The target is an NlpC/P60 family protein from Phocaeicola coprophilus. The site is a stretch of its surface formed by a helix, neighboring strands and nearby loops.

Target sequence: MKYVYLFLLLIITLPAMANNKVSGEDIVQKATQYSGIRYTPGGSNPKRGFDCSGFVSYVFRKLDISVPRSSASLFCKDKQVSDYKDLHLGDLVFFSGSRISNKIGHVGIVVSVNNETGEFSFIHAARQGVTVSSSTEDYYSKRLLYACRSPHKCNSDTPSASTRQQG

Starting minibinder, 63 residues: MYVDSFQEFYEELLRLQQAGVRNQRVKFYVRRKNSDGNYQYFYLEFEFDSRGRPRLLEFYEYQ

Computed backbone of the complex, before any changes:
Amino acid sequence: MKYVYLFLLLIITLPAMANNKVSGEDIVQKATQYSGIRYTPGGSNPKRGFDCSGFVSYVFRKLDISVPRSSASLFCKDKQVSDYKDLHLGDLVFFSGSRISNKIGHVGIVVSVNNETGEFSFIHAARQGVTVSSSTEDYYSKRLLYACRSPHKCNSDTPSASTRQQG
Amino acid sequence: MYVDSFQEFYEELLRLQQAGVRNQRVKFYVRRKNSDGNYQYFYLEFEFDSRGRPRLLEFYEYQ
Repeated sequence: MKYVYLFLLLIITLPAMANNKVSGEDIVQKATQYSGIRYTPGGSNPKRGFDCSGFVSYVFRKLDISVPRSSASLFCKDKQVSDYKDLHLGDLVFFSGSRISNKIGHVGIVVSVNNETGEFSFIHAARQGVTVSSSTEDYYSKRLLYACRSPHKCNSDTPSASTRQQG
Repeated sequence: MYVDSFQEFYEELLRLQQAGVRNQRVKFYVRRKNSDGNYQYFYLEFEFDSRGRPRLLEFYEYQ
């Protein structure tokens, strides 16, 4: 009897996995589960901890979306969002590292956007762990380089990129 | 605290962090409207530490 309730609860808690379409809110919801996990250089799982791109790649992997491991390789020029007012939840934002430069050294996942101003907040693995920061913080505003539309599952069963823009 | 999206949840979480909330737990009830118009309901509990950093204690779907 006790084990029947456990199995039923498990089945009830997996309804989102039956849908192949992943929304920005699904990405944000998944990312939220790792809030506070410690920073570890080279880390890519919650037990060891995360670095910036390890966190991002892990979140997408848990949603069955294969993405590259490094912050630079996560940038997709073909999916670049050039106006920050057009950001969506789950989009990726890219920053230089500790030195202000034009080289990608950090990445985060958009969790809120003011579409009137282009100001946003993002969840990311920072030195203090997985946390939320604002684009208006001086450190991040000076280092912001690019944004990309969120990665999607492979388009093997749907038409290619021409349908994703209607968001 | 009741919010009607994960975006509103993060807006409130950030507002509390910027307001200097420390050494306390905050409960969130998130009502998420999915694409077919139905709702999902989530409970989240965060603890703000002595430096004001939020840490997730509980996160589950209910109802």

The binder meets this site with its first helix and several strands. All structures here, and every gain, loss or lack of change in binding, are computed rather than measured. Each mutant is made from the best design so far and compared with it.

What does R32T do in the binder's second strand?

Prediction: It is expected to reduce affinity. Binder Arg32 hydrogen-bonds to target Ser23 and Gln29, rests against Glu25 and Asp26, and forms a salt bridge with Asp26. Threonine offers only a hydrogen bond to Glu25, probably being too short to span this patch.

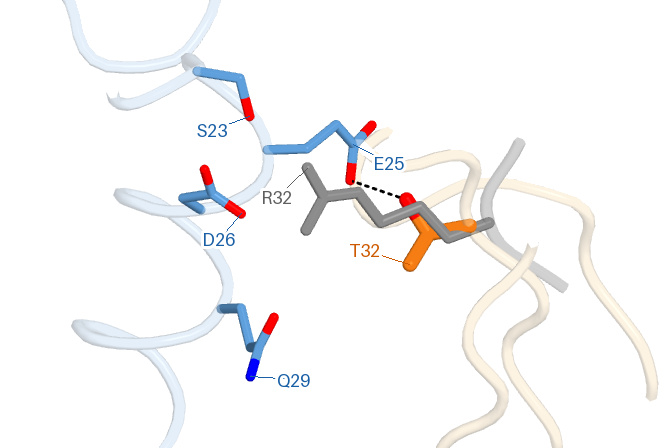
R32T with target Ser23, Glu25, Asp26 and Gln29 in blue, the old side chain in gray and the new one in orange. Here and below, any dashes link polar atoms that lie close in one sampled model; a bond that most other predictions lack is treated as absent in the text.

How does F6L+F42D, in the first helix and third strand, affect binding?

Prediction: The pair is predicted to impair binding. Binder Leu6 touches target Glu25 and Val28 as well as Gln29, while Asp42 replaces a ring's packing against Gln29 with a hydrogen bond. Elsewhere, binder Gln7 loses target Leu89, and binder Arg32 loses Ser23 and Glu25. Neither substitution can be blamed alone.

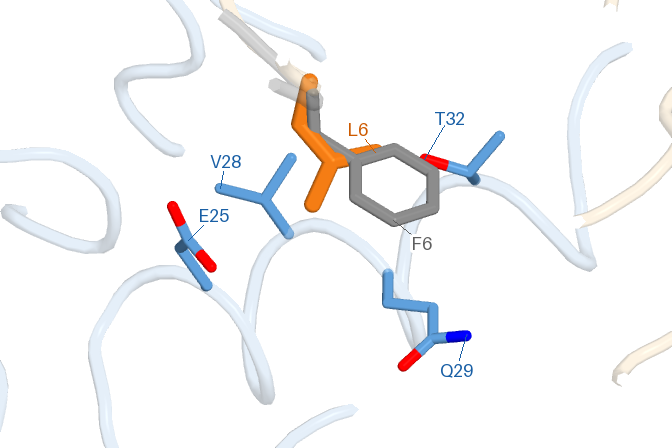
F6L beside target Glu25, Val28, Gln29 and Thr32.

What happens with E11N+R32N, in the first helix and second strand?

Prediction: A large reduction in affinity is expected. Binder Glu11 only grazes target Ser112, whereas Arg32 has a polar network, so shortening the arginine is the likelier cause. The mutant cannot be placed reliably on the target, leaving its contacts unknown.

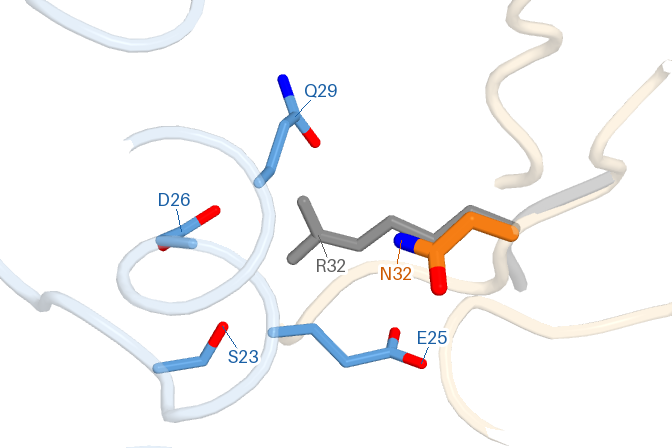
R32N laid onto the earlier design's pose, with target Ser23, Glu25, Asp26 and Gln29.

What is the effect of S5Q, in a binder loop?

Prediction: It is predicted to impair binding severely. Glutamine packs against target Glu25, which serine hardly reaches, and binder Phe6 and Gln7 gain contacts too. However, binder Tyr10 loses its packing on target Thr32, and Arg32 its bond to target Ser23. The helix may shift, but the contacts do not explain so large a loss.

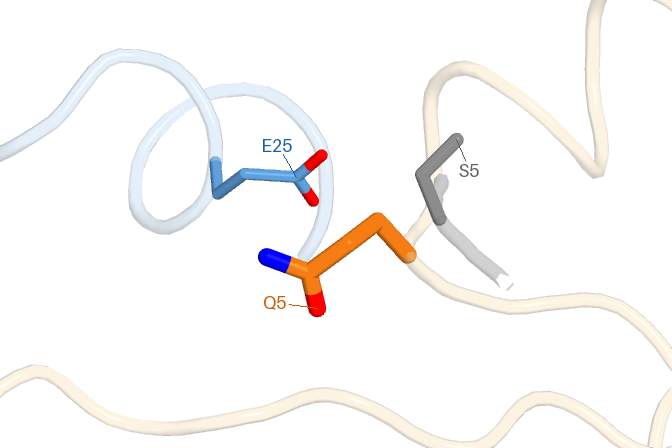
S5Q next to target Glu25.

How does the third strand respond to F42K?

Prediction: Lysine here is expected to reduce affinity. It preserves the packing on target Gln29 and adds a hydrogen bond to it, as does binder Glu61. Meanwhile binder Arg32 loses its bonds to target Ser23 and Gln29 and its contact with Glu25, perhaps disturbed by the new positive charge.

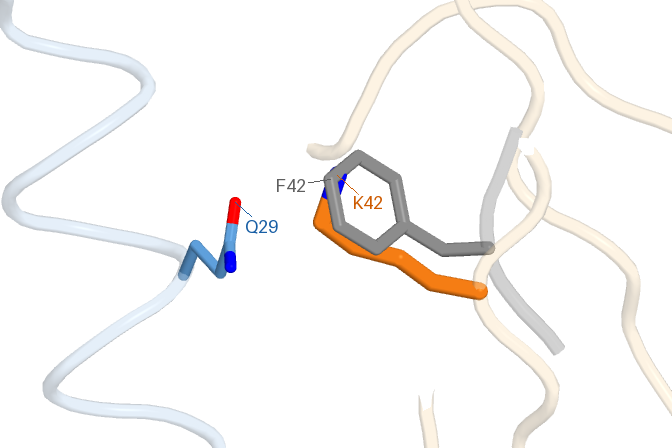
F42K next to target Gln29.

What follows from Y10N+L13H, both in the first helix?

Prediction: These substitutions are predicted to impair binding greatly. Binder Tyr10 lies against target Val28, Thr32, Val111 and Val132 and hydrogen-bonds to Thr32, while Leu13 just brushes Val132. No dependable pose emerges for the mutant, but polar replacements plausibly suit this valine-rich surface poorly.

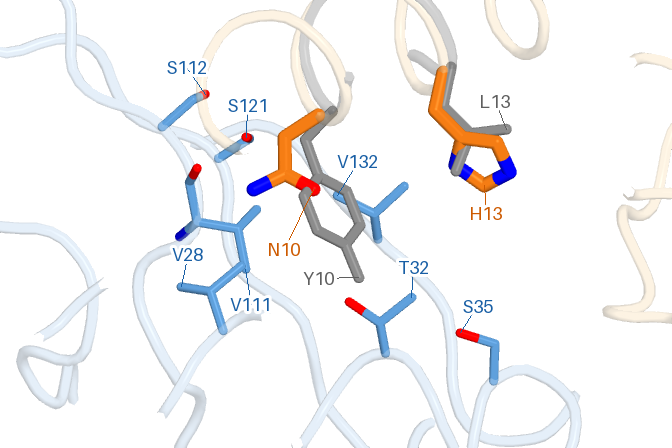
Y10N+L13H laid onto the earlier design's pose, with target residues including Val28, Thr32, Val111 and Val132.

How does F42D+F59Y, in the third and fourth strands, fare?

Prediction: It is expected to enhance affinity and becomes the best design so far. Binder Tyr59 keeps the ring's packing on target Thr32 and Gln33, and adds packing and a hydrogen bond with Gln29, which Asp42 scarcely touches. Binder Phe6 gains target Val28 and Thr32, while Arg32 now leans on Gln29 and gives up Ser23, Glu25 and its salt bridge. The tyrosine hydroxyl may suit the Gln29 amide, though neither substitution is tested alone.

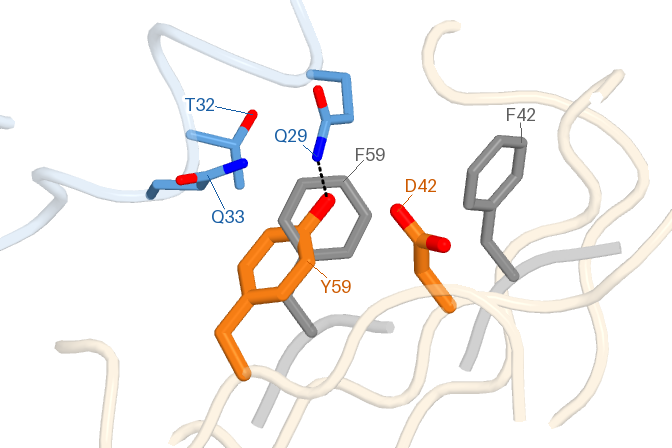
F42D+F59Y with target Gln29, Thr32 and Gln33.

What does Q7L+R31M do in the first helix and second strand?

Prediction: The mutant is predicted to impair binding sharply. Binder Gln7 packs against target Leu89 and Ser112 and hydrogen-bonds to the Val113 backbone, whereas Arg31 only skims target Glu25. A leucine side chain cannot make that bond, a possible cause, but the mutant's pose is uncertain and the two effects cannot be separated.

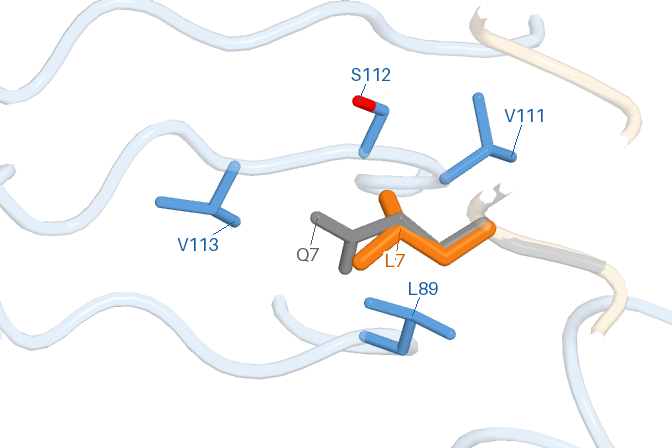
Q7L laid onto the earlier design's pose, with target Leu89, Val111, Ser112 and Val113.

What about D42K+E61I, in the third strand and a loop?

Prediction: Together they are expected to reduce affinity substantially. Binder Lys42 gains packing and a hydrogen bond with target Gln29, but Ile61 cannot reproduce the bonds from Glu61 to target Gln29 and Gln33. Binder Arg32 and Tyr59 also lose some packing. Either substitution could be upsetting the polar network around these glutamines.

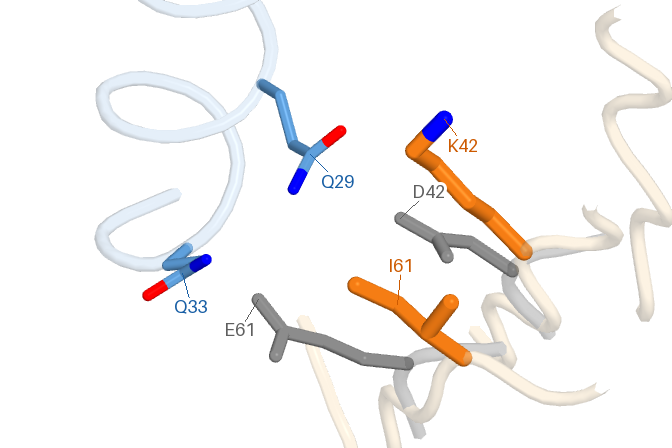
D42K+E61I with target Gln29 and Gln33.

What happens when Y10F removes a hydroxyl from the first helix?

Prediction: The substitution is predicted to improve binding, and it is carried forward. Binder Phe10 gives up the hydrogen bond to target Thr32 but retains the tyrosine's packing partners and adds Ile123. Binder Phe9 and Arg53 gain packing on target Thr32 and Gln128 respectively, and Glu11 bonds to target Ser112, although binder Leu56 and Glu61 shed some contact. A plain ring apparently fits this largely hydrophobic patch better.

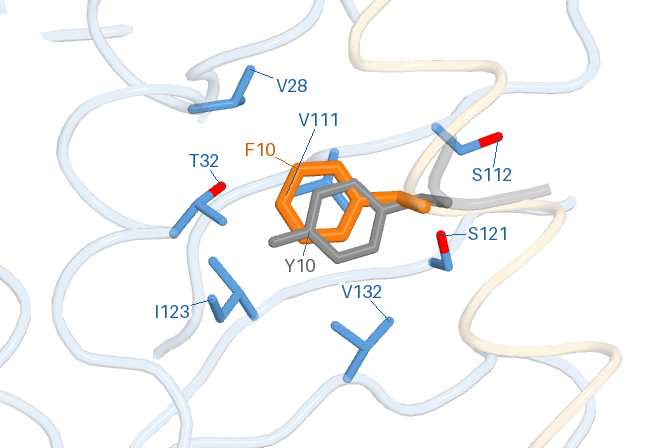
Y10F among target Val28, Thr32, Val111, Ile123 and Val132.

How does Q17K, farther along that helix, affect binding?

Prediction: Enhanced affinity is expected, making this the best design so far. Binder Lys17 preserves the hydrogen bond to the target Val132 backbone and adds another to Thr131, probably helped by its longer reach. Binder Leu13 and Leu14 also settle against target Val132 and Ser133 respectively.

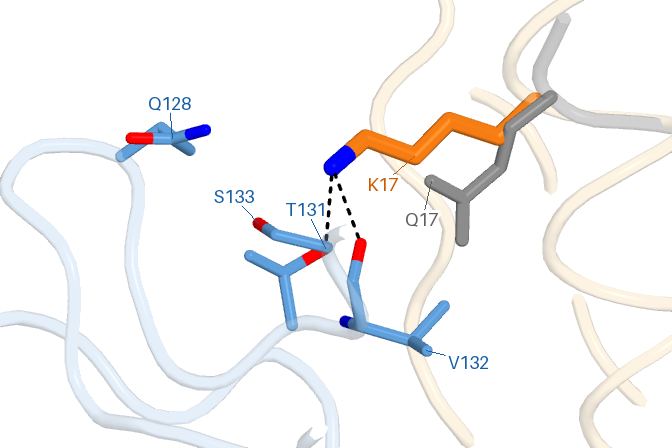
Q17K with target Gln128, Thr131, Val132 and Ser133.

What does Q7E do by adding a negative charge to the helix?

Prediction: Affinity is expected to stay about the same, and Gln7 is retained. Glutamate makes the same contacts with target Leu89, Ser112 and the Val113 backbone. Shape and hydrogen bonding seem to matter more here than charge.

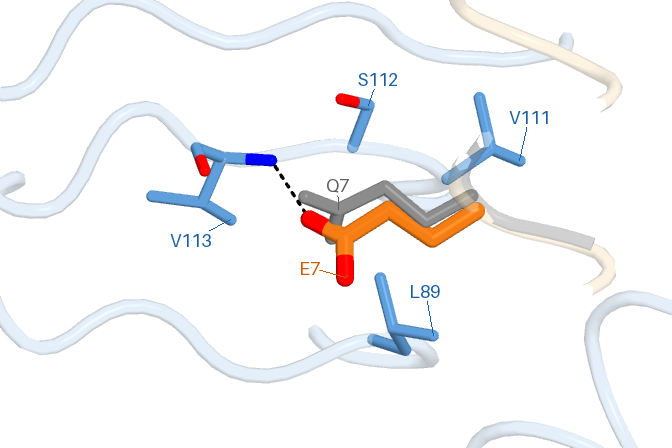
Q7E with target Leu89, Val111, Ser112 and Val113.

How does F46V, in the third strand, turn out?

Prediction: It is predicted to impair binding markedly. Binder Phe46 rests on target Ser35, whereas valine makes no lasting contact. The backbone hydrogen bond between binder Leu56 and target Ser35 disappears, as does the bond from binder Glu11 to target Ser112. The large ring may help seat the sheet against the target loop.

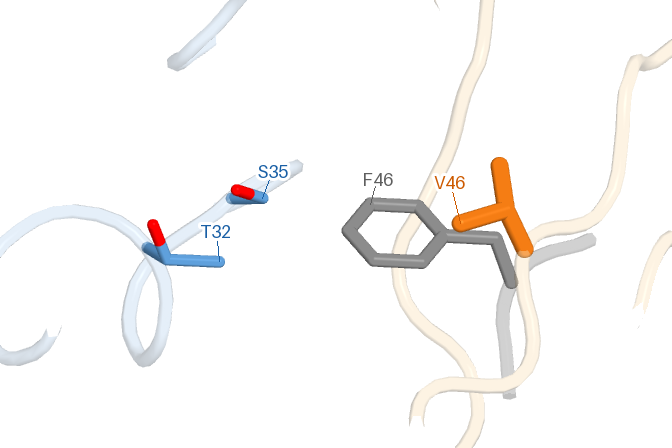
F46V near target Thr32 and Ser35.

What is the effect of R55H in the fourth strand?

Prediction: Histidine is expected to reduce affinity. It packs against target Gly36, where arginine only brushes Ser35 and Gly36, but binder Glu11 loses its bond to target Ser112. The local contacts offer no clear explanation.

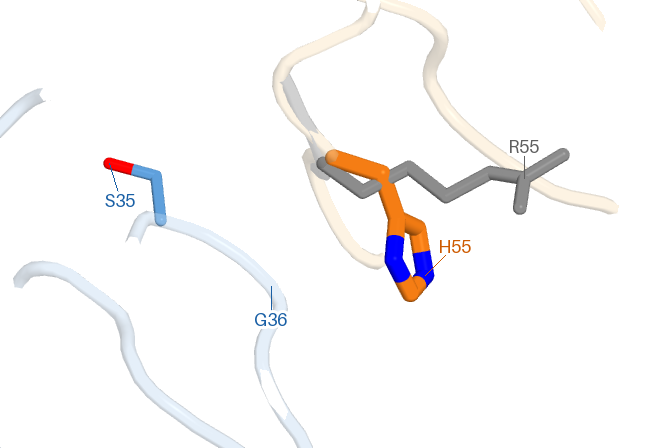
R55H near target Ser35 and Gly36.

What follows from K17T in the first helix?

Prediction: Binding is predicted to be greatly impaired. Threonine loses the lysine's hydrogen bonds to target Thr131 and Val132, and binder Leu13 and Leu14 lose packing along target Val132 to Ser134. A long hydrogen-bond donor, whether glutamine or lysine, appears to tether this part of the helix.

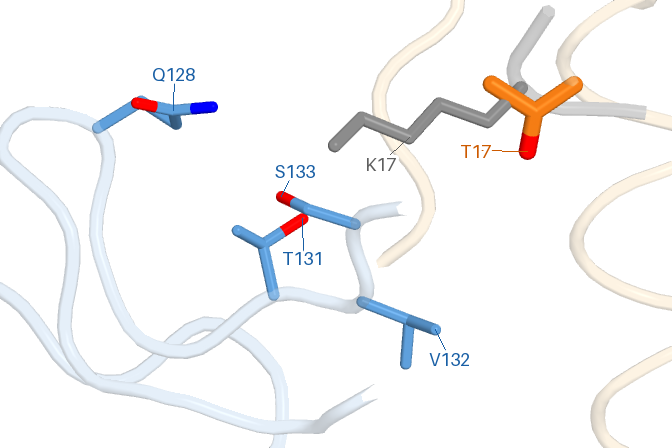
K17T with target Gln128, Thr131, Val132 and Ser133.

How does R32N fare on its own in the second strand?

Prediction: It is expected to reduce affinity steeply. In the best design so far, binder Arg32 packs against target Gln29, which asparagine hardly reaches. The salt bridge is already absent, so length may matter in itself, though this small contact change does not fully explain the drop.

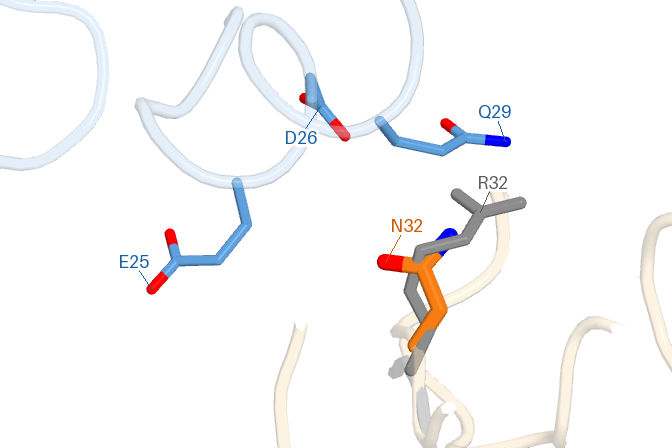
R32N near target Glu25, Asp26 and Gln29.

The best design overall carries Y10F+Q17K+F42D+F59Y. Its interface is modelled with confidence, and it is predicted to bind far better than the starting design.

Final sequence: MYVDSFQEFFEELLRLKQAGVRNQRVKFYVRRKNSDGNYQYDYLEFEFDSRGRPRLLEYYEYQ

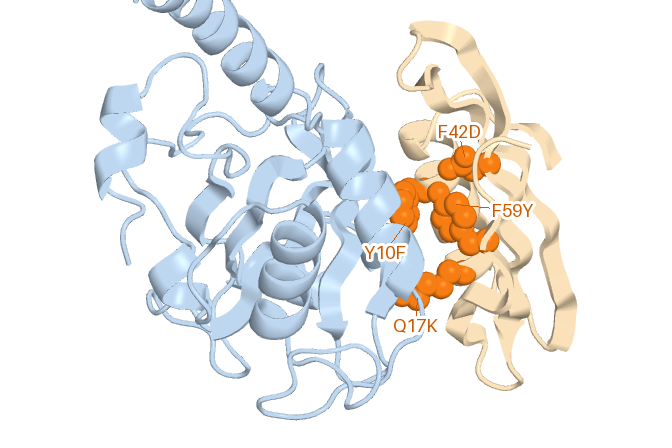
The final complex, with the target pale blue, the binder pale orange and the side chains that differ from the start as orange spheres.

Against this target, the predictions favor a binder helix with a nonpolar aromatic ring at position 10, set among target Val28, Val111, Ile123 and Val132 and flanked by binder Phe6, Phe9, Leu13 and Leu14. Polar side chains tie this helix to the target's strands: glutamine or glutamate at position 7 for the Val113 backbone, and lysine at 17 for Thr131 and Val132.

On the binder's sheet, they favor arginine at 32, a large ring at 46 beside target Ser35, and Tyr59 together with Asp42 near target Gln29, with the hydrogen bonds of binder Leu56 and Glu61 preserved. They disfavor short side chains at 17, 32 and 46, lysine at 42, glutamine at 5, histidine at 55, and polar replacements at 10 and 13 together. A new local contact is not enough, since several mutants gain one, lose contacts elsewhere and are predicted to bind less well.